Sequential Substitutions in a Minibinder against a Bacterial Peptidyl-Prolyl Cis-Trans Isomerase

The surface covered by the binder was mostly nonpolar, with aromatic rings, prolines and aliphatic side chains broken up by a few charged residues and stretches of exposed backbone. It belongs to the target, a bacterial peptidyl-prolyl cis-trans isomerase, of which the chain shown may be a single domain. The binder was a 68-residue minibinder. The structures and the changes in binding reported here are the output of a computational model; none of them was observed.

Target sequence: MILLSLDLVGLQNRYASKDNAMKKVQAGDHVIIEYEGMLEDDVIVESSSDNGPCEFEVGAGFMPPGFEKALIGMVEGEEKSVILPPAEAFGYKDNKLLHTVRRDVFGKNIEPKPGMVLGMSLENEGKNEKIPALVTAVNGEDVTIDFNHPLAGKTISYKLTLKAINKK

Starting binder, the first template: MKKKKYYIYDFKNGKWIELDPNATIEEIKEIVDKLYEEYPGSLFLMVFKEVELENGIIILVAVKVKKQ

Predicted structure:
Amino acid sequence: MILLSLDLVGLQNRYASKDNAMKKVQAGDHVIIEYEGMLEDDVIVESSSDNGPCEFEVGAGFMPPGFEKALIGMVEGEEKSVILPPAEAFGYKDNKLLHTVRRDVFGKNIEPKPGMVLGMSLENEGKNEKIPALVTAVNGEDVTIDFNHPLAGKTISYKLTLKAINKK
Amino acid sequence: MKKKKYYIYDFKNGKWIELDPNATIEEIKEIVDKLYEEYPGSLFLMVFKEVELENGIIILVAVKVKKQ
């Protein structure tokens, strides 16, 4: 049973003889990668190290645009570090989603600090659903919160390792 | 005594994930691991805990759940 051939979508390199040694990633390929994404302040925002290697189809939109671009042309075993500006990662911020609230709204239970992510209601949503928001500044009694995606406007550094290339 | 309630938000799909309201932080870590394993590359998750402010307003505060 175990000695039988493997499917094309498997992790195995049963046909990984000479031909696979020269293969480069192209759009449409299924790849297996390890990766770690970090902000400039060394905060890890995404990592495969806890869940094992990630498998997906290149070009299907599962990863940020710059991440998928970095994969094109890689060979098995290659490590690459890339720095993705917002345009190639999670986009830019919309200033309409920046709000200022008074510090005393938080009372004594929470001391707001830049970098905290909170779930709060946005008044203009029409529902009382909580939305993730980032504390970007605290100036005296004024707390600036940002309802943009937490990684919007951020430059993300990715370290990635191509473990395998599988054809469709 | 109030229990801490935890929530998981998926930024890729723009939604909260349904959880047992009594889930412990350790159970949340396991759920996050299973979700990433089951849906690799399809999710961007963040864990929040519930905090009640002195005025009775409920907010969520992000917490770290990395293995260590």
């Amino acid at each position: 049973m175990i000695l039988l051939s493997l499917d094309l979508v498997g992790l195995q390199n049963r046909y990984a003889s000479k031909d696979n040694a020269m293969k480069k990633v192209q759009a449409g390929d299924h790849v297996i990668i390890e990766y770690e994404g970090m902000l400039e302040d060394d905060v890890i925002v995404e990592s495969s190290s806890d869940n094992g290697p990630c498998e997906f189809e290149v070009g299907a939109g599962f990863m940020p645009p710059g991440f998928e671009k970095a994969l094109i042309g890689m060979v098995e075993g290659e490590e690459k570090s890339v720095i993705l500006p917002p345009a190639e990662a999670f986009g830019y911020k919309d200033n309409k989603l920046l709000h200022t609230v008074r510090r005393d709204v938080f009372g004594k239970n929470i001391e707001p600090k830049p970098g905290m992510v909170l779930g709060m209601s946005l008044e203009n949503e029409g529902k009382n659903e909580k939305i993730p928001a980032l504390v970007t500044a605290v100036n005296g009694e004024d707390v600036t919160i940002d309802f943009n995606h937490p990684l919007a406007g951020k430059t993300i550094s990715y370290k990635l390792t191509l473990k395998a290339i599988n054809k469709k | 005594m109030k229990k801490k309630k935890y929530y998981i938000y998926d930024f890729k799909n723009g939604k909260w994930i349904e959880l047992d309201p009594n889930a412990t932080i350790e159970e949340i870590k396991e759920i996050v691991d299973k979700l990433y394993e089951e849906y690799p590359g399809s999710l961007f998750l963040m864990v929040f805990k519930e905090v009640e402010l002195e005025n009775g307003i409920i907010i969520l505060v992000a917490v770290k759940v990395k293995k260590q």

In the starting complex, the binder's Tyr9, Phe11 and Trp16 lay over the target's Pro132, Phe44 sat against Phe90, His149 and Leu151, and Leu53 and Ile59 met Phe106. The binder's last strand paired with the target's Val117 and Gly119. Each candidate below was compared with the template of the moment, and replaced it only if predicted to bind better.

1. The first candidate carried Trp16→Thr/Val61→Asn, both on binder strands. Trp16 had packed on the target's Lys130 and Pro132 and hydrogen-bonded through its side chain to the backbone of Lys130; Val61 had packed on Leu118. What happened to predicted binding with this pair was that it went down, and the template was kept. The model did not settle on a placement for either new residue. Both substitutions exchanged a larger nonpolar surface for a polar side chain, which probably cost packing, though their shares cannot be separated.

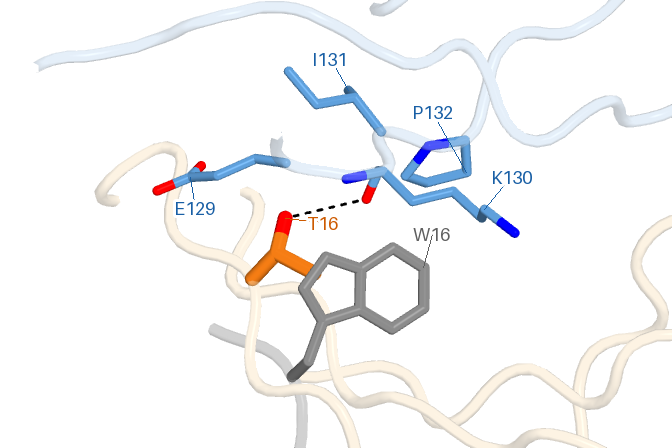
Close-up of Trp16→Thr, with the old side chain in gray, the new one in orange and the target's Glu129, Lys130, Ile131 and Pro132 in blue. In every panel, a dashed line is a polar contact in that particular model; the text follows the consensus of the predictions, so the two can differ.

2. The next candidate combined Phe11→Tyr/Gly41→Ala/Leu60→Ser. In the template, loop residue Phe11 packed on the target's Pro132, His149 and Pro150, and Gly41 made slight contact with Cys54, Phe62 and Met63. Leu60, on the last strand, paired by backbone with Gly119 and covered Gly119 and Lys130. In the presence of the three substitutions, binding to the target appeared greatly diminished in the prediction, so the template stood. The new contacts could not be read with confidence. Serine is much smaller than leucine and may have left Lys130 uncovered, but no single substitution can be blamed.

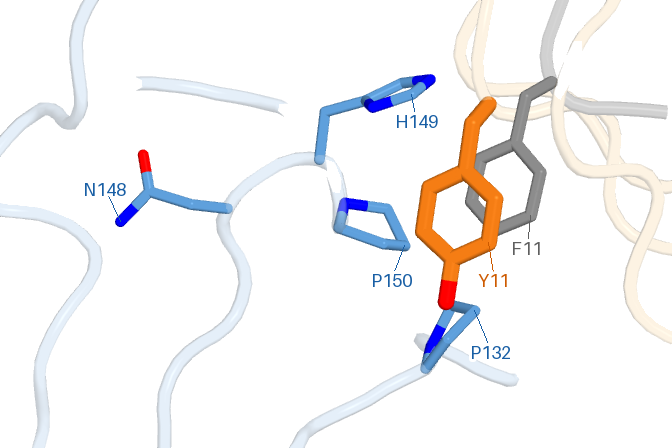
Close-up of Phe11→Tyr beside the target's Pro132, Asn148, His149 and Pro150.

3. This candidate bore Tyr9→Asp/Phe44→Leu/Glu54→Thr. Tyr9 had packed on the target's Pro132, Phe44 on Phe90, His149 and Leu151, and Glu54, in a loop, on Lys108. Bearing these substitutions, the binder was predicted to bind the target much less strongly, and the template was unchanged. No reliable contacts emerged for the new residues. A plausible reason is charge: Asp9 would set a charged group against a nonpolar proline, while Thr54 would remove a negative charge from beside a lysine.

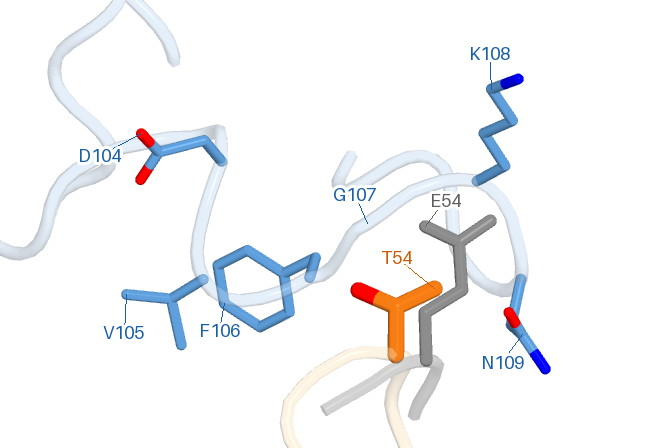
Close-up of Glu54→Thr, the variant laid onto the earlier design's pose, with the target's Asp104, Val105, Phe106, Gly107, Lys108 and Asn109.

4. Phe44→Asn/Leu53→Tyr followed. Phe44 again supplied the packing on the target's Phe90, His149 and Leu151, and strand residue Leu53 packed on Phe106. Tagged with this pair, the binder was now expected to bind the target far less readily; the template was retained. The modelled positions of Asn44 and Tyr53 were too uncertain to interpret. Asparagine is small and polar where a large nonpolar ring had been, which may account for part of the loss, while tyrosine's added bulk at position 53 may account for some of the rest.

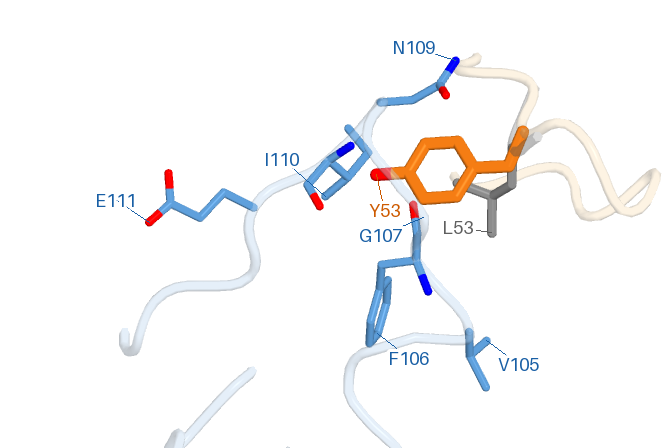
Close-up of Leu53→Tyr, the variant laid onto the earlier design's pose, with the target's Val105, Phe106, Gly107, Asn109, Ile110 and Glu111.

5. Ile59→Phe/Ala62→Asn altered two positions on the last binder strand. Ile59 had packed on the target's Phe106; Ala62 had packed on Val117 and paired with it backbone to backbone. What happened to computed binding with these substitutions was that it went down sharply, and the template remained in place. Neither new side chain could be placed dependably. Phenylalanine is bulkier than isoleucine and may have been crowded at Phe106, but Asn62 could equally have contributed.

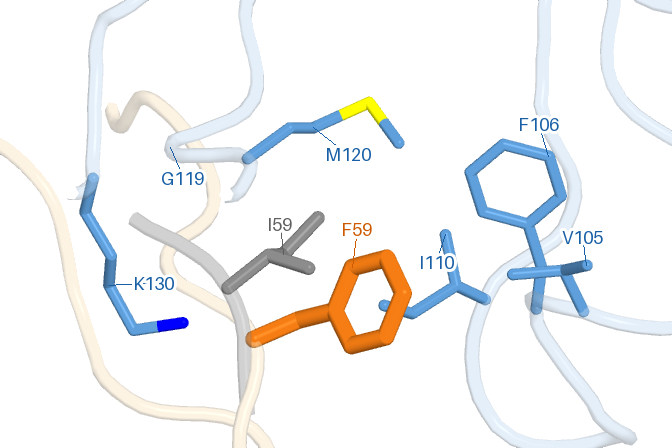
Close-up of Ile59→Phe with the target's Val105, Phe106, Ile110, Gly119, Met120 and Lys130.

6. Phe44→Tyr/Lys67→His came next. Phe44 held its usual place against the target's Phe90, His149 and Leu151, whereas Lys67, near the end of the chain, had no steady contact with the target. In the presence of the pair, predicted binding to the target appeared diminished, and the template was kept. The new contacts were again unclear. Since Lys67 had little to lose, the hydroxyl that tyrosine brings into a largely nonpolar site is the likelier cause, though this remains an inference.

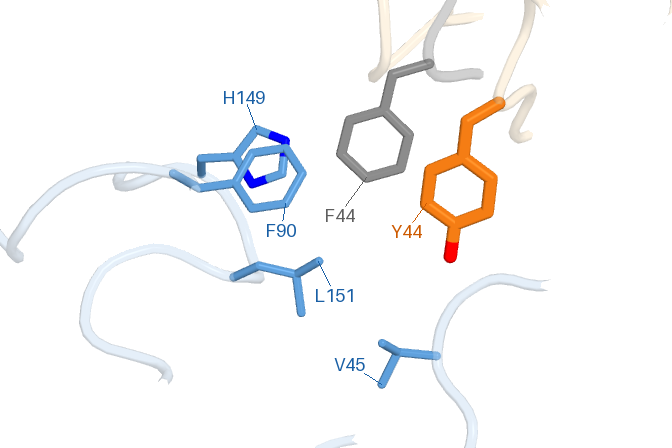
Close-up of Phe44→Tyr with the target's Val45, Phe90, His149 and Leu151.

7. Gly41→Pro/Glu54→Asp changed two loops. Gly41 had made only slight contact with the target's Cys54, Phe62 and Met63, and Glu54 had packed on Lys108. Bearing these substitutions, the binder was predicted to bind the target more strongly, and this candidate became the template. Pro41 now packed on Tyr35, Cys54 and Met63, and the side chain of Asp54 hydrogen-bonded to the backbone of Lys108. Nearby, the binder's Ser42 gained a side-chain hydrogen bond to the backbone of Phe62. Proline probably helped by giving a nonpolar pocket a nonpolar side chain, but the two changes were not tested apart.

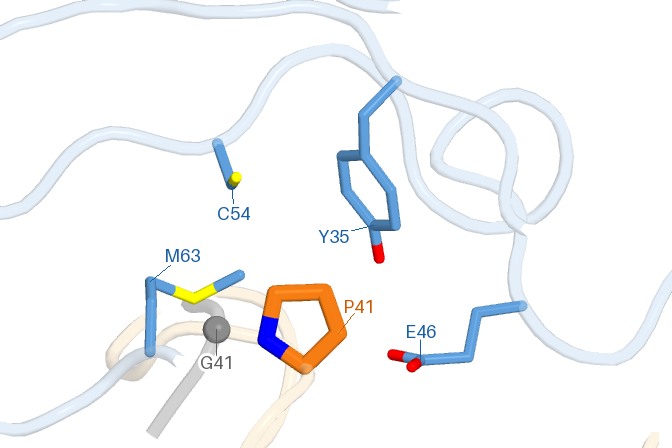
Close-up of Gly41→Pro, the old binder laid onto the new pose, with the target's Tyr35, Glu46, Cys54 and Met63.

8. On the new template, Tyr9→Val/Phe11→Tyr was tried. Tyr9 packed on the target's Pro132, and Phe11 on Pro132, His149 and Pro150. Tagged with both substitutions, the binder was now predicted to bind the target far less readily, and the template was not replaced. No trustworthy contacts were available for either residue. Valine offers less surface than tyrosine and has no ring to lay on the proline, a likely part of the loss. Phe11→Tyr had also accompanied a large predicted loss earlier, but never alone.

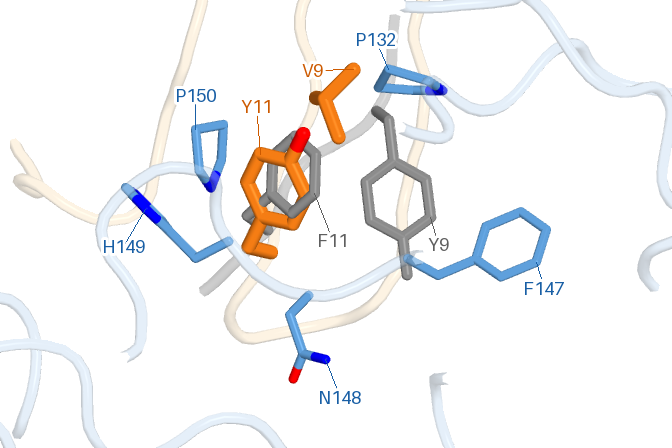
Close-up of Phe11→Tyr and Tyr9→Val with the target's Pro132, Phe147, Asn148, His149 and Pro150.

9. Ser42→Asp/Leu60→Trp was next. Ser42 hydrogen-bonded through its side chain to the backbone of the target's Phe62 and packed on Met63 and Pro64; Leu60 paired with Gly119 and packed on it and Lys130. What happened to modelled binding with the pair was that it went down by a wide margin, leaving the template as it was. The new side chains had no well-defined positions. Tryptophan is much larger than leucine and may not have fitted beside Gly119, although the new charge at position 42 is an equally open explanation.

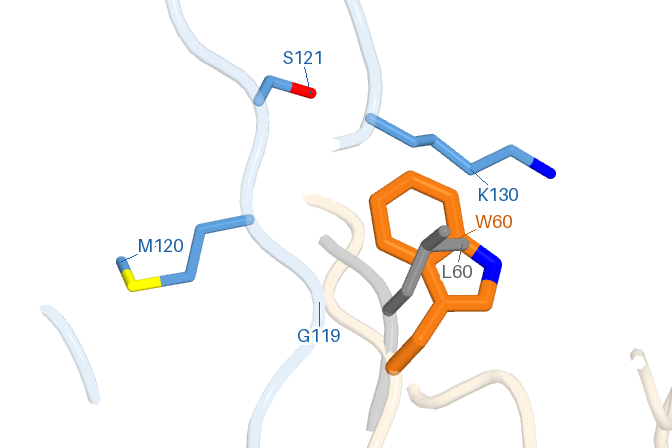
Close-up of Leu60→Trp with the target's Gly119, Met120, Ser121 and Lys130.

10. Lys12→Arg/Ser42→Gly modified two binder loops. Lys12 hydrogen-bonded through its side chain to the backbone of the target's Gly61 and Phe62 and packed on Phe62; Ser42 had the contacts just described. In the presence of these substitutions, binding to the target appeared enhanced in the prediction, and the candidate became the template. Arg12 kept its packing and its bond to the backbone of Phe62. Gly42 lost the serine contacts, but its own backbone hydrogen-bonded to Glu46, and the neighboring Pro41 now also packed on Phe56. The small glycine may have let the loop sit closer; the separate effect of Arg12 is unknown.

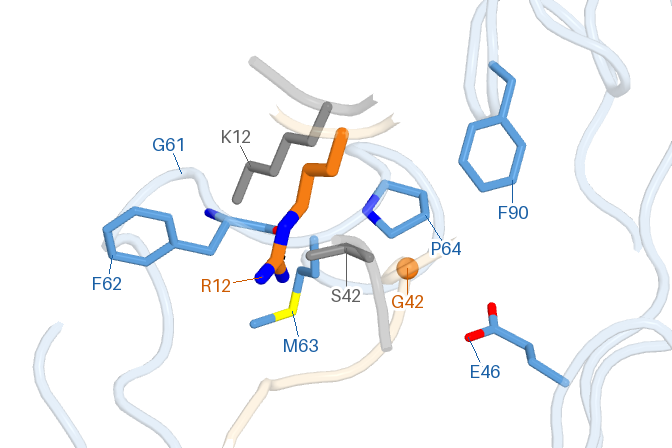
Close-up of Ser42→Gly and Lys12→Arg with the target's Glu46, Gly61, Phe62, Met63, Pro64 and Phe90.

11. Three positions changed in Glu37→Arg/Leu60→Gln/Ala62→Lys. Glu37, on the binder's helix, packed on the target's Asn51; Leu60 paired with Gly119 and covered Lys130; Ala62 paired with and packed on Val117. Bearing the three substitutions, the binder was predicted to bind the target more strongly, and it became the template. Arg37 packed on Asn51 and Gly52 and hydrogen-bonded through its side chain to the backbone of Asn51. Gln60 kept the strand pairing and added a hydrogen bond to Lys130, while Lys62 preserved the contacts of Ala62. The added polar contacts probably helped, but the credit cannot be divided.

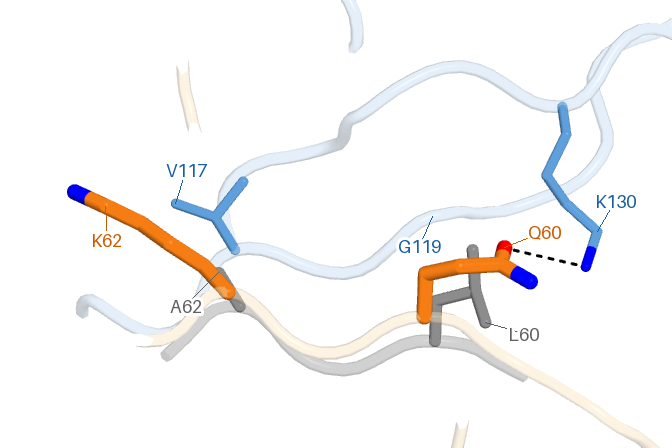
Close-up of Leu60→Gln and Ala62→Lys with the target's Val117, Gly119 and Lys130.

12. Val61→Thr/Lys67→Arg was then introduced. Val61 packed on the target's Leu118, and Lys67 made slight contact with Asn51. Tagged with this pair, the binder was now predicted to bind the target far less readily, and the template was kept. Thr61 still packed on Leu118 and Arg67 reached Asp50, but Gln60 lost its hydrogen bond to Lys130 and Trp16 its contact with Gly119. A hydroxyl facing a leucine may be unfavorable, yet these contacts only partly explain so large a drop.

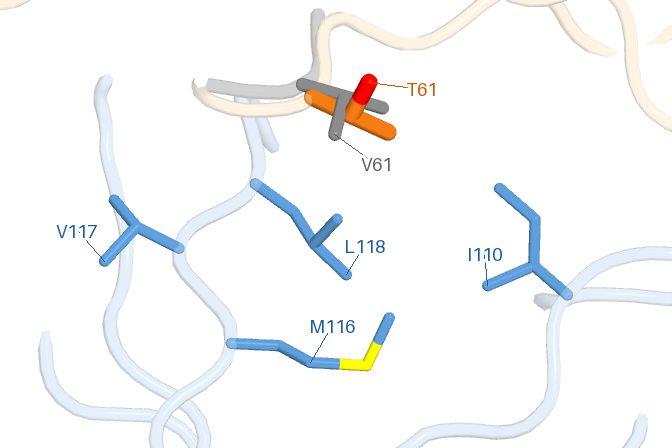
Close-up of Val61→Thr with the target's Ile110, Met116, Val117 and Leu118.

13. Trp16→Tyr/Asn55→Phe/Gln60→Leu followed. Trp16 packed on the target's Gly119, Lys130 and Pro132 and hydrogen-bonded to the backbone of Lys130, Asn55 hydrogen-bonded through its side chain to the backbone of Val105, and Gln60 bonded to Lys130. What happened to predicted binding with these substitutions was that it went down steeply; the template stayed. Tyr16 touched only Lys130, Phe55 had no lasting contact, and Leu60 packed on Gly119 and Lys130 without the side-chain hydrogen bond. The binder's Asp54 also lost its contacts with Lys108. The smaller ring and the missing polar contacts together offer a likely reason.

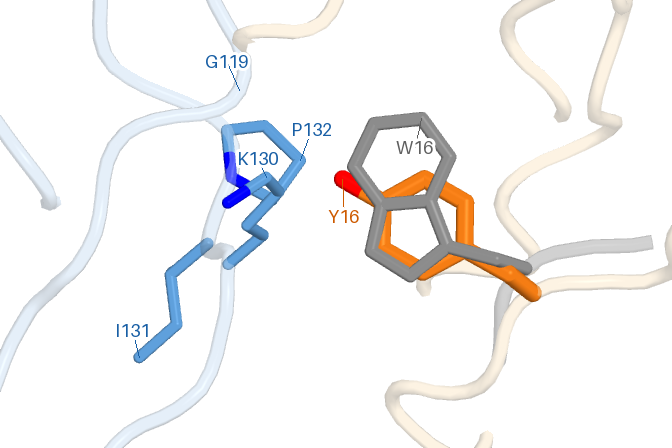
Close-up of Trp16→Tyr with the target's Gly119, Lys130, Ile131 and Pro132.

14. Lys4→Glu/Pro40→Gly/Ile58→Lys was assembled next. Lys4 had no steady contact with the target, Pro40 packed on Phe56 and Met63, and Ile58 hydrogen-bonded through its backbone to Lys130. In the presence of all three, predicted binding to the target appeared essentially unaffected, and the template was not replaced. Glu4 remained free of the target, Gly40 made only slight contact, and Lys58 kept the backbone bond. The lost proline packing may have been offset by Pro41, which gained contact with Met63.

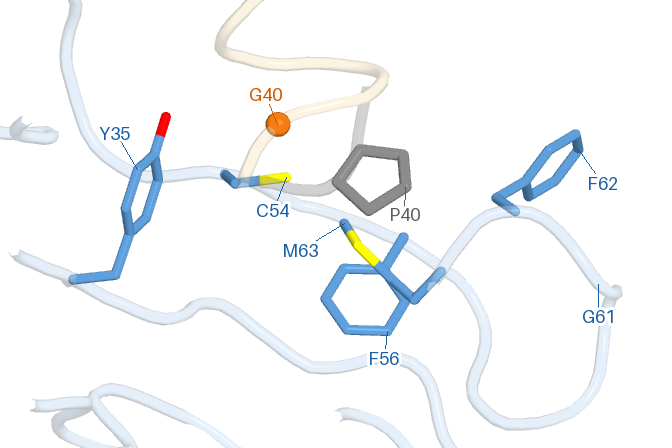
Close-up of Pro40→Gly with the target's Tyr35, Cys54, Phe56, Gly61, Phe62 and Met63.

15. Phe44→Arg/Leu53→Met/Asn55→Ser was also tested. Phe44 packed on the target's His149 and Leu151, Leu53 on Phe106 and Ile110, and Asn55 bonded to the backbone of Val105. Bearing these substitutions, the binder was predicted to bind the target much less strongly, and the template was retained. Arg44 kept His149 and hydrogen-bonded to the backbone of Val45, but Met53 and Ser55 held no steady contact. The loss of nonpolar packing at position 53 and of the hydrogen bond at position 55 probably outweighed what arginine gained.

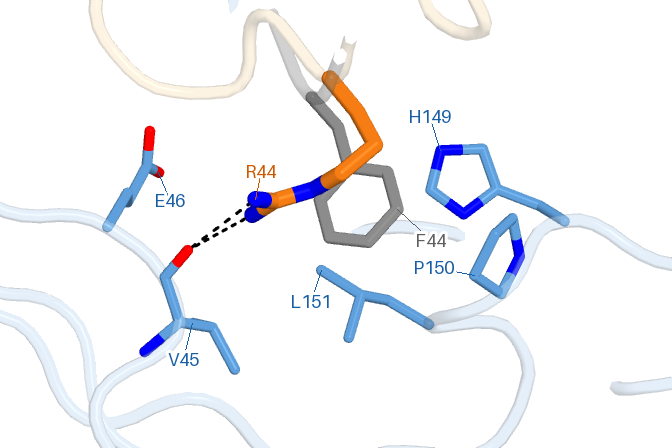
Close-up of Phe44→Arg with the target's Val45, Glu46, His149, Pro150 and Leu151.

16. Asp33→Asn/Phe44→Leu came last. Asp33, on the binder's helix, made slight contact with the target's Asp50 and Asn51; Phe44 packed on His149 and Leu151. Tagged with the pair, the binder was now expected to bind the target about as before, so the template was unchanged. Asn33 kept the same slight contact, and Leu44 packed on His149 and Pro150. Leucine is also nonpolar, which probably explains why it could stand in for the ring here.

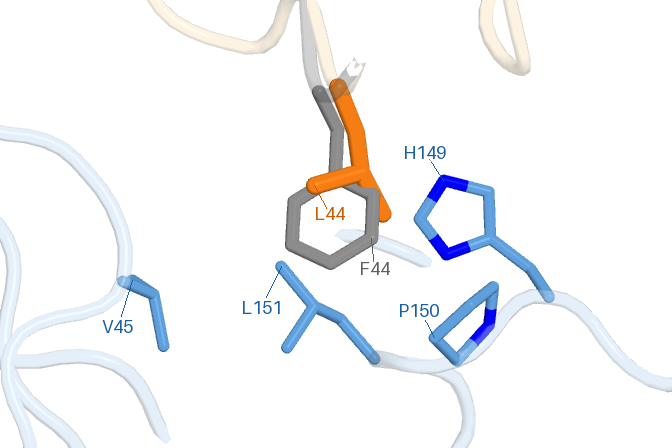
Close-up of Phe44→Leu with the target's Val45, His149, Pro150 and Leu151.

The best design overall was the candidate with Glu37→Arg/Leu60→Gln/Ala62→Lys, which also carried the earlier Lys12→Arg, Gly41→Pro, Ser42→Gly and Glu54→Asp. Its predicted binding was far stronger than that of the starting binder.

Final binder sequence: MKKKKYYIYDFRNGKWIELDPNATIEEIKEIVDKLYREYPPGLFLMVFKEVELDNGIIIQVKVKVKKQ

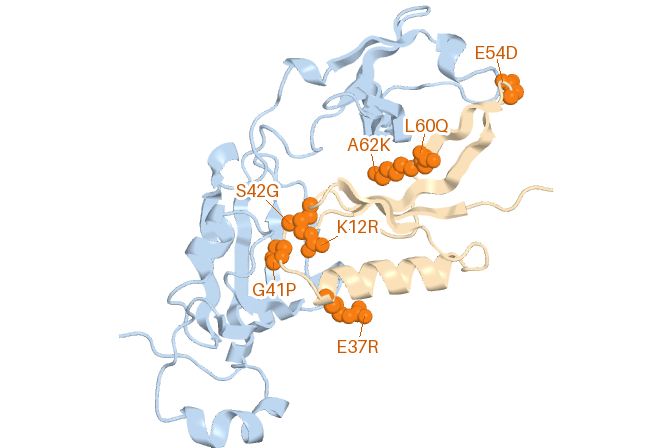
The whole final complex, with the target in pale blue, the binder in pale orange and the side chains that differ from the start as orange spheres.

What this target wants, as far as the predictions go, is a nonpolar binder core edged with well-placed polar groups. They favor large aromatics at positions 9, 11 and 16 over the target's Pro132 and its surroundings, and a nonpolar residue at 44 near His149, where leucine sufficed but polar replacements accompanied losses. Leucine at 53 and valine at 61 were best left alone. Proline at 41 suited the pocket around Tyr35 and Cys54, and glycine at 42 fitted beside it. Polar side chains appeared useful where they met Lys130 (Gln60), the backbone of Val105 (Asn55), the backbone of Asn51 (Arg37) and the backbone of Lys108 (Asp54). The predictions warn against charge at position 9, bulk or a very short side chain at 60, and the loss of asparagine at 55. Positions 4, 33, 40 and 58 appeared tolerant. Because every candidate combined substitutions, these preferences are inferences about single positions, not isolated effects.